Researcher: An arginine on a helix of the target, the protein component of bacterial ribonuclease P, meets two aromatic and two acidic side chains of an 83-residue minibinder.

The target is: MTPPEAGGTGSDAAPAGSPAASAHPAPEILRKRADFLRAAQARRQGTPGFLLQARRREAEGGIRVGFTCSKKVGNAVLRNRAKRRLRAIARAVLTVQGHAGWDYVLVGRPGATVERPYAALLADLERALRQIHGERG

The starting binder is: NAEELVKEAWKLQSIAVTAYLNGESLEEFGAKKLDKKMKKLIKKLKKLGDPEAIQQAEDAYMAFNIITEWAEEDEEDEDEELQ

Predicted complex (target, then binder):
Amino acid sequence: MTPPEAGGTGSDAAPAGSPAASAHPAPEILRKRADFLRAAQARRQGTPGFLLQARRREAEGGIRVGFTCSKKVGNAVLRNRAKRRLRAIARAVLTVQGHAGWDYVLVGRPGATVERPYAALLADLERALRQIHGERG
Amino acid sequence: NAEELVKEAWKLQSIAVTAYLNGESLEEFGAKKLDKKMKKLIKKLKKLGDPEAIQQAEDAYMAFNIITEWAEEDEEDEDEELQ
Repeated sequence: MTPPEAGGTGSDAAPAGSPAASAHPAPEILRKRADFLRAAQARRQGTPGFLLQARRREAEGGIRVGFTCSKKVGNAVLRNRAKRRLRAIARAVLTVQGHAGWDYVLVGRPGATVERPYAALLADLERALRQIHGERG
Repeated sequence: NAEELVKEAWKLQSIAVTAYLNGESLEEFGAKKLDKKMKKLIKKLKKLGDPEAIQQAEDAYMAFNIITEWAEEDEEDEDEELQ
């Protein structure tokens, strides 16, 4: 077995150990409120765990994602936990199923975003993306 | 009827988005009045007992709340700058 392509130590016999070289880079994080609001007026898909908002941009570019939780979701601890869970599923799913040139916003819900099992939240996002992009049609 | 209440909830949310992007204050776009209307719509939907419609309206309300919270933050920041 030839190790490591990580190759930093003078070895270039990189084994096929490039696990899952994703063809999609991690989504860029939305930061401007206007971009969040443009997505909020575009397409939407509810799930049991959160609300997905999605907008096709006019400009070229990669996948972008944002996360919001109203104070109605809970205190700061709960909101941060919700955002961490949404961020995790977004990283896992959007690198595979996201579409270049799109903005996505995941909106936390009271209770559900924190309480729903991680695997269920992940499936929620997969299904919501299929609905947004018409793959069942 | 449930469908119409859900559409109204999203209309109210859209009004808030447009007002915020236009730089309107909470008073100018009537945020308290819109909030009261949203709560009333959700209460009506709960009486109808349509879980999907209830959730859709609550999603609209969450989206609305984010906007009013951002507007509140903006007005607080402006007050801090005027010291």

Modeller: That is target Arg33, contacted by binder Tyr20, Trp70, Glu73 and Asp74. All structures and outcomes here are computed, not measured. Each variant swaps binder residues in the template, the best design so far.

Researcher: Suppose Gln55 to Trp and Met62 to Leu are present in helix 3. Gln55 touches target Arg109, and Met62 touches target Ser70, Lys72 and Pro110. Is this a poorer binder?

Modeller: Yes, it is predicted to be poorer. Trp55 adds target Gly46, Thr47 and Pro48, but Leu62 reaches only target Val107 and Pro110, and binder Ile66 leaves target Thr68. The added surface may not repay the disturbed packing.

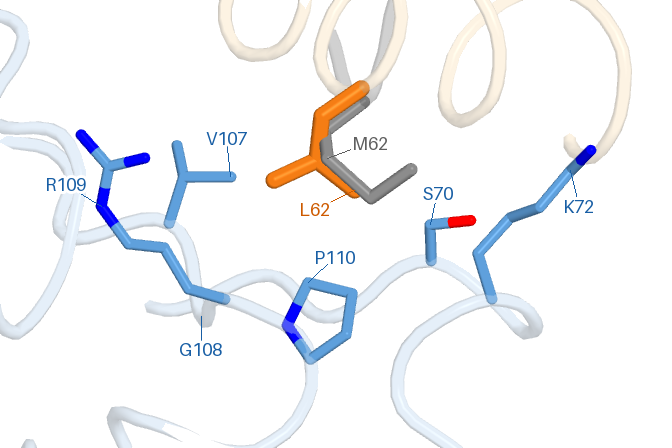
Met62 to Leu near target Ser70, Lys72, Val107 and Pro110, with the old side chain gray, the new orange and target residues blue. The close-ups each come from a single predicted structure, whose polar contacts are dashed; a bond that most other predictions lack is treated as absent in the text.

Researcher: Are Trp10 to Glu and Trp70 to Phe favourable? Trp10, in helix 1, rests on target Arg44; Trp70, in helix 3, covers target Arg33, Phe36 and Leu37.

Modeller: No, the prediction is unfavourable. Glu10 makes no lasting contact and Phe70 loses target Leu37. Either large ring may supply useful packing.

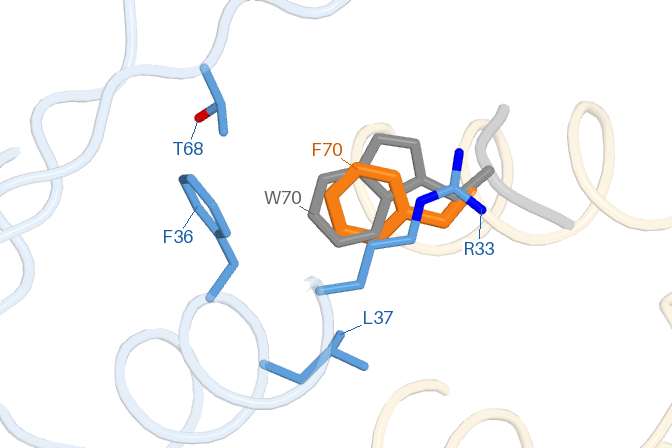
Trp70 to Phe near target Arg33, Phe36 and Leu37.

Researcher: Val17, in helix 1, touches target Leu37 and Gln41. Glu69, in helix 3, hydrogen-bonds to target Ser70 and the Lys71 backbone. Does Val17 to His with Glu69 to Asp improve binding, or is it a liability?

Modeller: It improves predicted binding and becomes the template. His17 hydrogen-bonds to target Gln41, replacing bonds from binder Ser14 and Thr18. Asp69 keeps only the backbone bond, and binder Met62 gains target Val107 and Arg109. The shorter acid may seat the helix better, but neither swap is isolated.

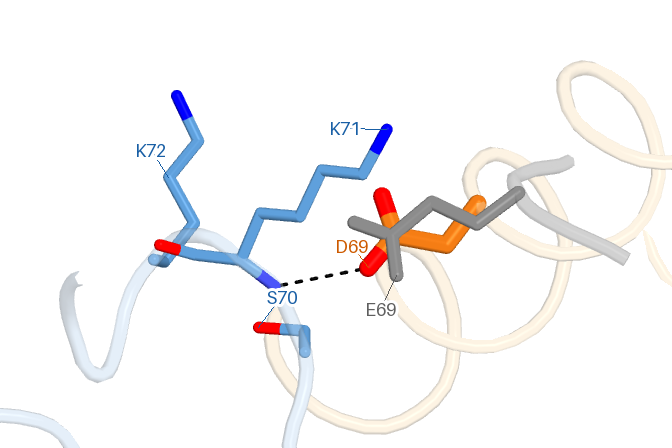
Glu69 to Asp near target Ser70, Lys71 and Lys72.

Researcher: If the binder carries Met62 to Glu and Asp69 to Tyr, does binding strengthen? Met62 lies against target Val107, Arg109 and Pro110, and Asp69 against target Ser70 and Lys71.

Modeller: No, it is predicted to weaken greatly, with no reliable bound arrangement. Burying a charge or crowding the target backbone could be responsible.

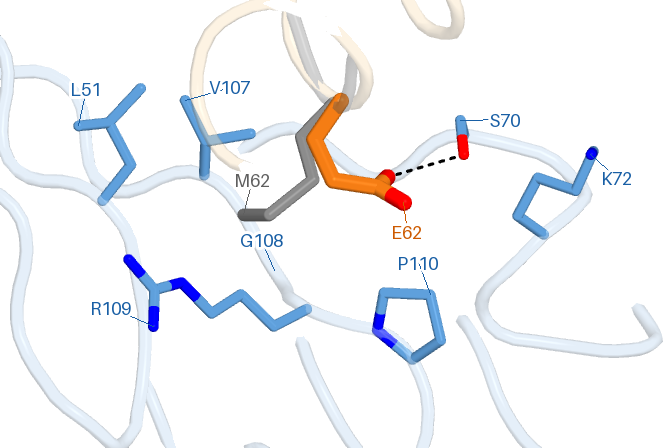
Met62 to Glu near target Val107, Arg109 and Pro110.

Researcher: Suppose we have Leu21 to Gln and Asp59 to Ile. Leu21 grazes target Leu37; Asp59 touches target Leu51 and forms a salt bridge with target Arg109. Is binding poorer?

Modeller: Yes, far poorer in the prediction, and the binder's placement is uncertain. Isoleucine cannot form that salt bridge, a plausible cause.

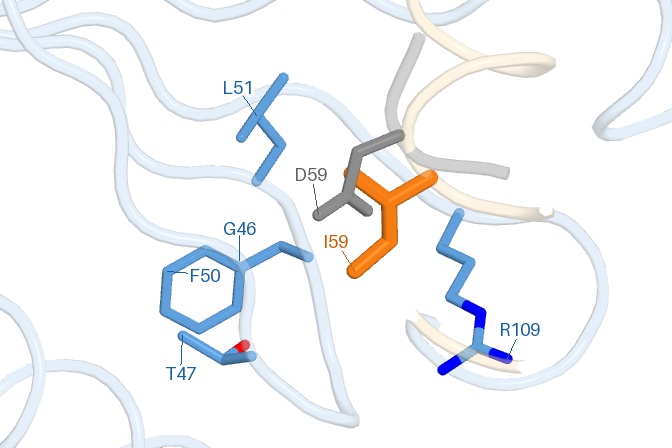
Asp59 to Ile near target Leu51 and Arg109.

Researcher: Are Glu28 to Gln, in a loop, and Met38 to Ile, in helix 2, favourable? Neither old residue steadily touches the target.

Modeller: Yes, they are computed to be favourable, and both join the template. Neither makes contact, but binder Lys39 no longer sits near target Lys72, so reduced repulsion may help indirectly.

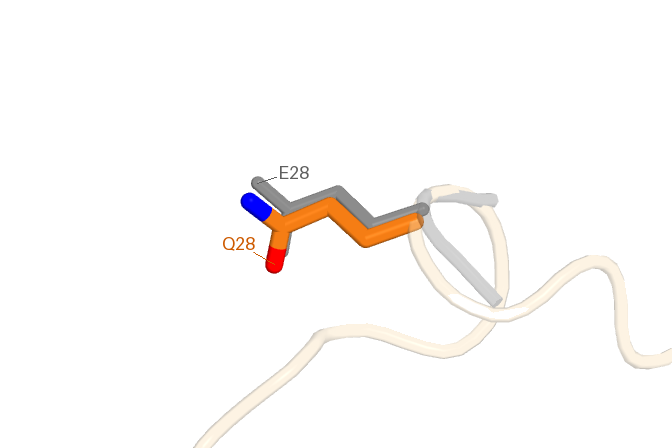
Glu28 to Gln, with no target residue close enough to draw.

Researcher: Ile66 lies against target Thr68, Cys69 and Ser70, while Asp79 has no steady partner. Do Ile66 to Val and Asp79 to Glu help or hurt?

Modeller: Neither; the prediction is neutral. Val66 keeps only target Thr68 and Glu79 stays free, suggesting isoleucine's extra reach is dispensable.

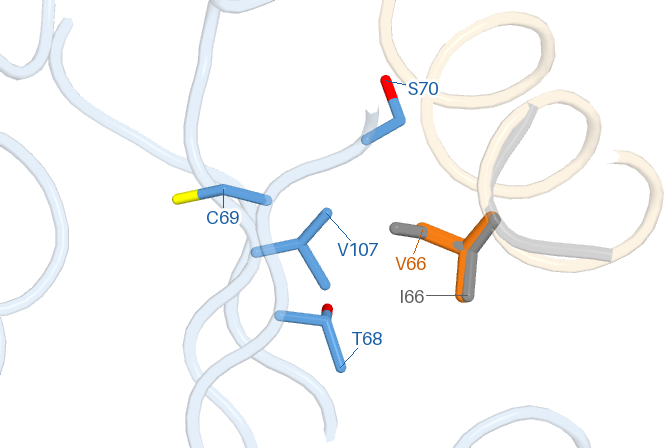
Ile66 to Val near target Thr68, Cys69 and Ser70.

Researcher: If Ile66 to Val comes instead with Ala63 to Val, where alanine skims target Gln53, does binding strengthen?

Modeller: No, modelled binding stays about the same. Val66 again keeps target Thr68, and Val63 brushes target Ala40, Leu51 and Gln53, probably too lightly to matter.

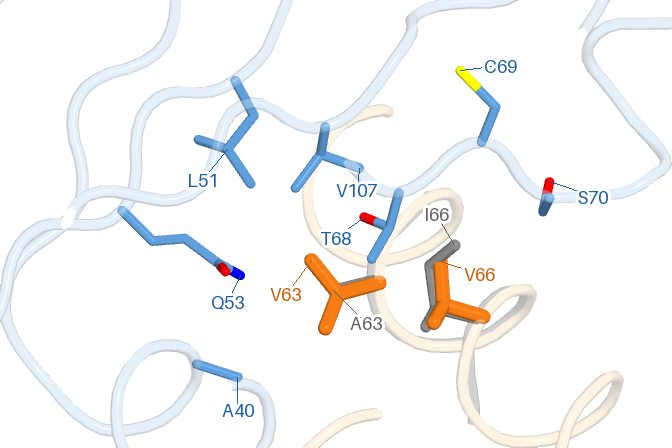
Ile66 to Val and Ala63 to Val near target Ala40, Leu51, Gln53 and Thr68.

Researcher: Suppose Lys39 to Arg, in helix 2, accompanies Leu82 to Asn, in the tail. Neither position has a steady target contact. Is binding poorer?

Modeller: No, it is expected to be about as good, likely because both remain off the interface.

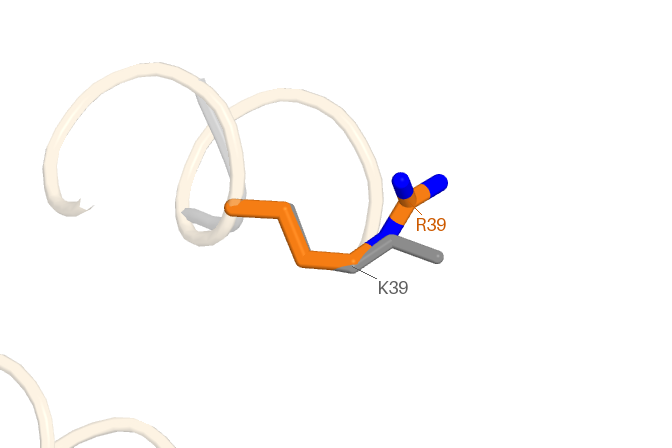
Lys39 to Arg, with no target residue close enough to draw.

Researcher: Is Glu52 to Val, off the interface in helix 3, favourable alongside Ile66 to Val, facing target Thr68 through Ser70?

Modeller: It is predicted to be neither favourable nor harmful. Val52 finds no partner, and Val66's contact with target Thr68 again seems sufficient.

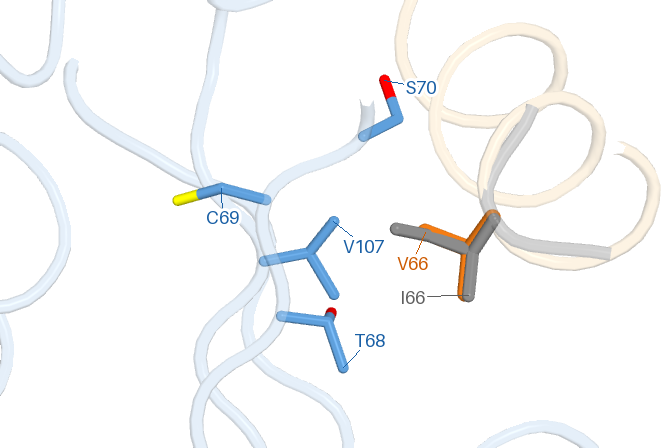
Ile66 to Val beside target Thr68, Cys69, Ser70 and Val107.

Researcher: Do Asp59 to Thr and Ile66 to Thr improve binding, or are they a liability? The old residues pair with target Arg109 and cover target Thr68 through Ser70, respectively.

Modeller: They are a large predicted liability, leaving no dependable complex. Losing the charge at 59 or adding polarity at 66 could explain it.

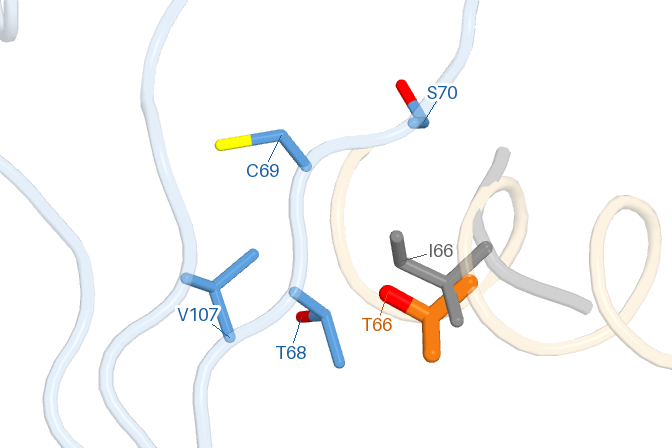
Ile66 to Thr near target Thr68, Cys69 and Ser70.

Researcher: Leu21 now rests on target Leu37, and Gln55 on target Arg109. With Leu21 to Asp and Gln55 to Ser, does binding strengthen?

Modeller: No, computed binding hardly changes. Both new residues only graze those partners, so these contacts look peripheral.

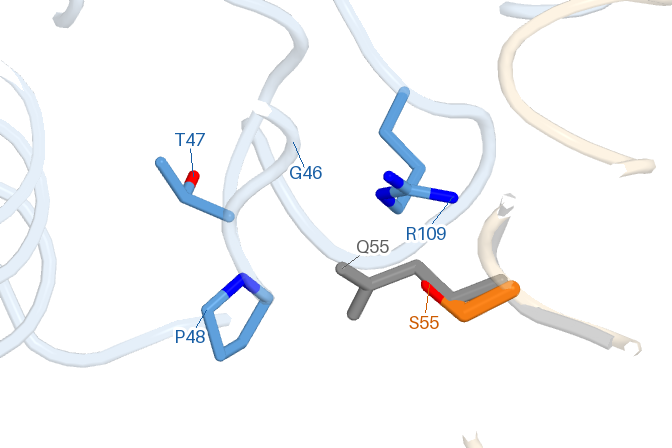
Gln55 to Ser near target Pro48 and Arg109.

Researcher: Suppose Tyr20 to Leu joins Asp59 to Ile. Tyr20 hydrogen-bonds to target Arg33 and touches target Leu37; Asp59 meets target Leu51 and Arg109. Is binding poorer?

Modeller: Yes, it is predicted to be much poorer. Contacts with both target leucines survive, but these positions lose their bonds to the arginines. Every variant lacking Asp59 fares badly, which implicates its salt bridge without isolating it.

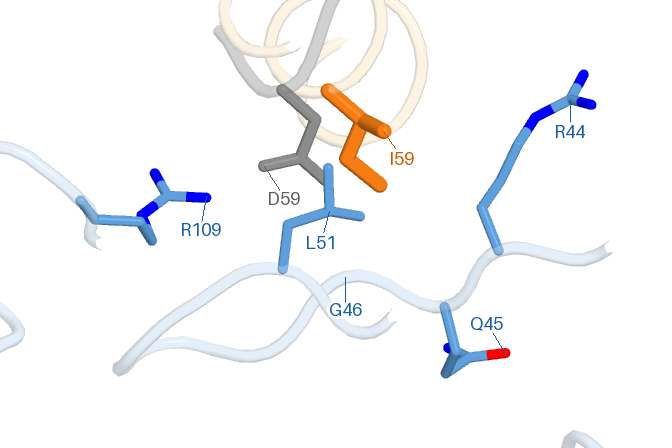
Asp59 to Ile near target Arg44, Leu51 and Arg109.

Researcher: Are Tyr61 to Glu and Asp69 to Gln favourable? Tyr61 skims target Lys72, and Asp69 holds the backbone of target Lys71.

Modeller: No, the prediction is strongly unfavourable. Glu61 loses contact, Gln69 keeps the same partners, and binder Lys39 approaches target Lys72 again. Removing a negative charge beside the target's lysines may matter, though the contacts explain little.

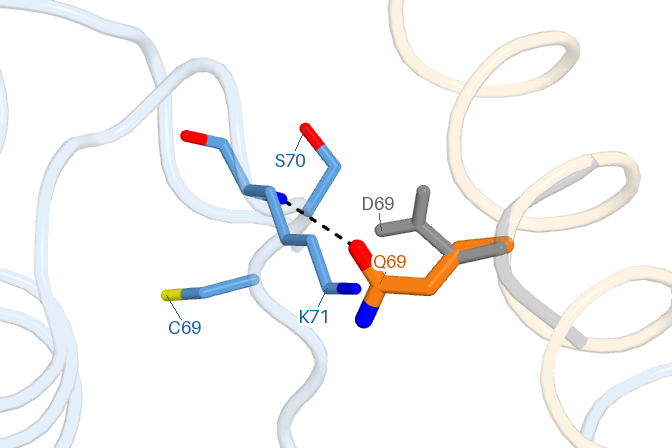
Asp69 to Gln near target Cys69, Ser70 and Lys71.

Researcher: Do His17 to Met and Trp70 to Tyr help or hurt? His17 touches target Leu37 and Gln41; Trp70 covers target Arg33, Phe36 and Leu37.

Modeller: Neither, as modelled. Met17 keeps both partners, and Tyr70 loses only target Phe36. Histidine and tryptophan both appear replaceable here.

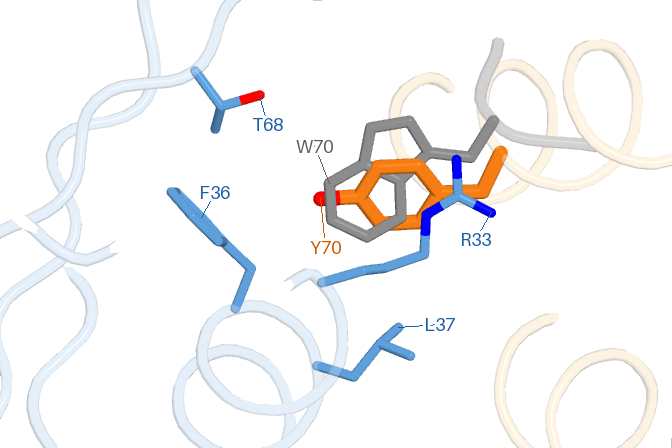
Trp70 to Tyr near target Arg33, Phe36 and Leu37.

Researcher: If His17 to Val and Asp69 to Glu restore the starting residues facing target Gln41 and Lys71, does binding strengthen?

Modeller: No, predicted binding weakens sharply. Val17 keeps its packing and Glu69 regains the hydrogen bond to target Ser70, but binder Met62 leaves target Val107 and Arg109, and binder Glu72 loses its salt bridge to target Lys71. The longer acid may displace helix 3, though Val17 could contribute.

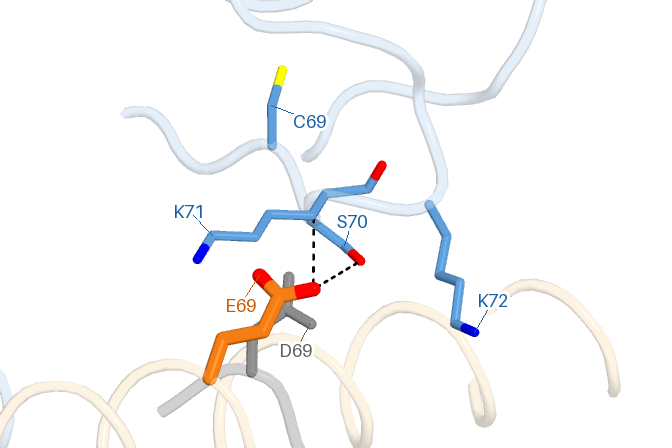
Asp69 to Glu near target Ser70, Lys71 and Lys72.

Researcher: Suppose Asn65 to Leu and Asp69 to Tyr are present. Asn65 touches target Lys72, and Asp69 target Ser70 and Lys71. Is binding poorer?

Modeller: Yes, far poorer by prediction, with no trustworthy placement. Bulkier, less polar side chains probably suit this lysine-rich edge badly.

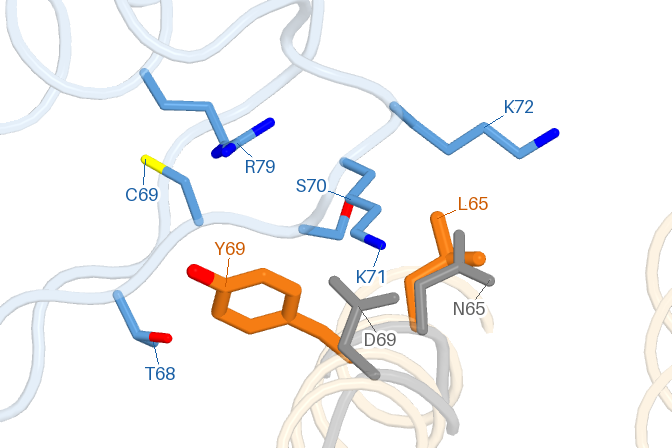
Asp69 to Tyr and Asn65 to Leu near target Ser70, Lys71 and Lys72.

Researcher: Are Met62 to Gly and Ala63 to Lys favourable? Met62 covers target Val107, Arg109 and Pro110; Ala63 brushes target Gln53.

Modeller: No, they are computed to be very unfavourable, and no clear complex emerges. Glycine removes packing and may loosen the helix, while lysine may crowd the interface.

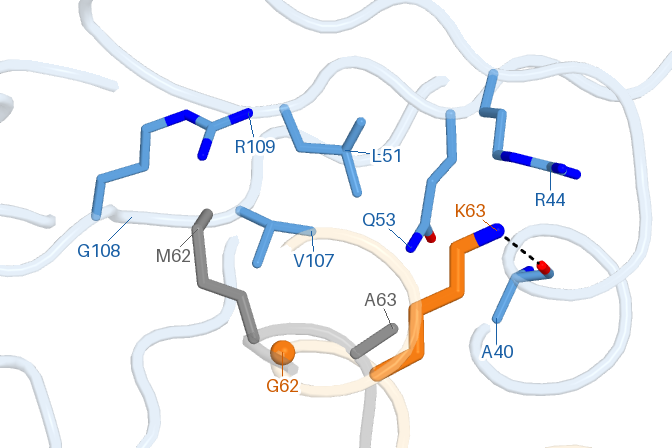
Met62 to Gly and Ala63 to Lys near target Leu51, Gln53, Val107 and Arg109.

Researcher: Do Glu58 to Gln and Glu72 to Asp improve binding, or are they a liability? Glu58 grazes target Arg109, and Glu72 forms a salt bridge with target Lys71.

Modeller: Neither; predicted binding is similar. Both new residues touch those partners only lightly, so this salt bridge seems optional.

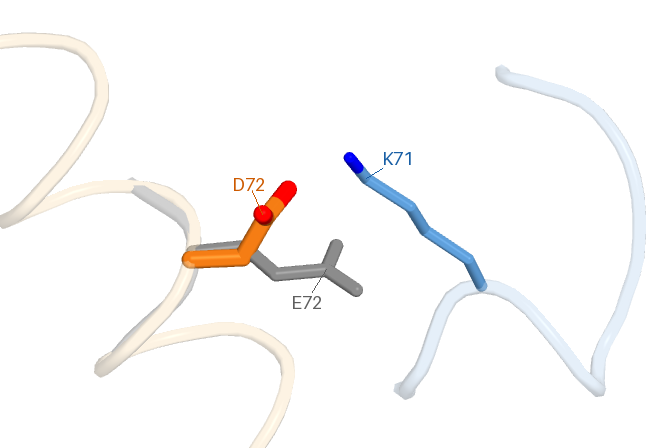
Glu72 to Asp near target Lys71.

Researcher: Which design is best overall?

Modeller: The template carrying Val17 to His, Glu28 to Gln, Met38 to Ile and Glu69 to Asp, predicted to bind far better than the start: NAEELVKEAWKLQSIAHTAYLNGESLEQFGAKKLDKKIKKLIKKLKKLGDPEAIQQAEDAYMAFNIITDWAEEDEEDEDEELQ

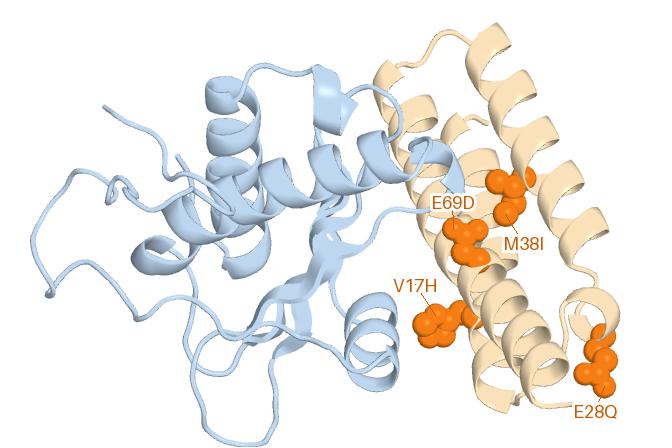
The final complex, target pale blue and binder pale orange, with side chains that differ from the start as orange spheres.

Researcher: What does this target want from a binder?

Modeller: The predictions favour short acids at binder positions 59 and 69, facing target Arg109 and Lys71. Between them, they favour Met62 against target Val107 and Pro110, a small residue at 63, and isoleucine or valine at 66. Around target Arg33 and Leu37, they favour binder Tyr20 and tryptophan or tyrosine at 70, with histidine or methionine at 17 reaching target Gln41. Binder Glu73 and Asp74 pair with target Arg33, though no variant tests them.

They disfavour variants that remove the acid at 59, enlarge residue 69, replace Met62, or trim both binder Trp10 and Trp70. Because the swaps come in pairs, each single-position preference remains an inference.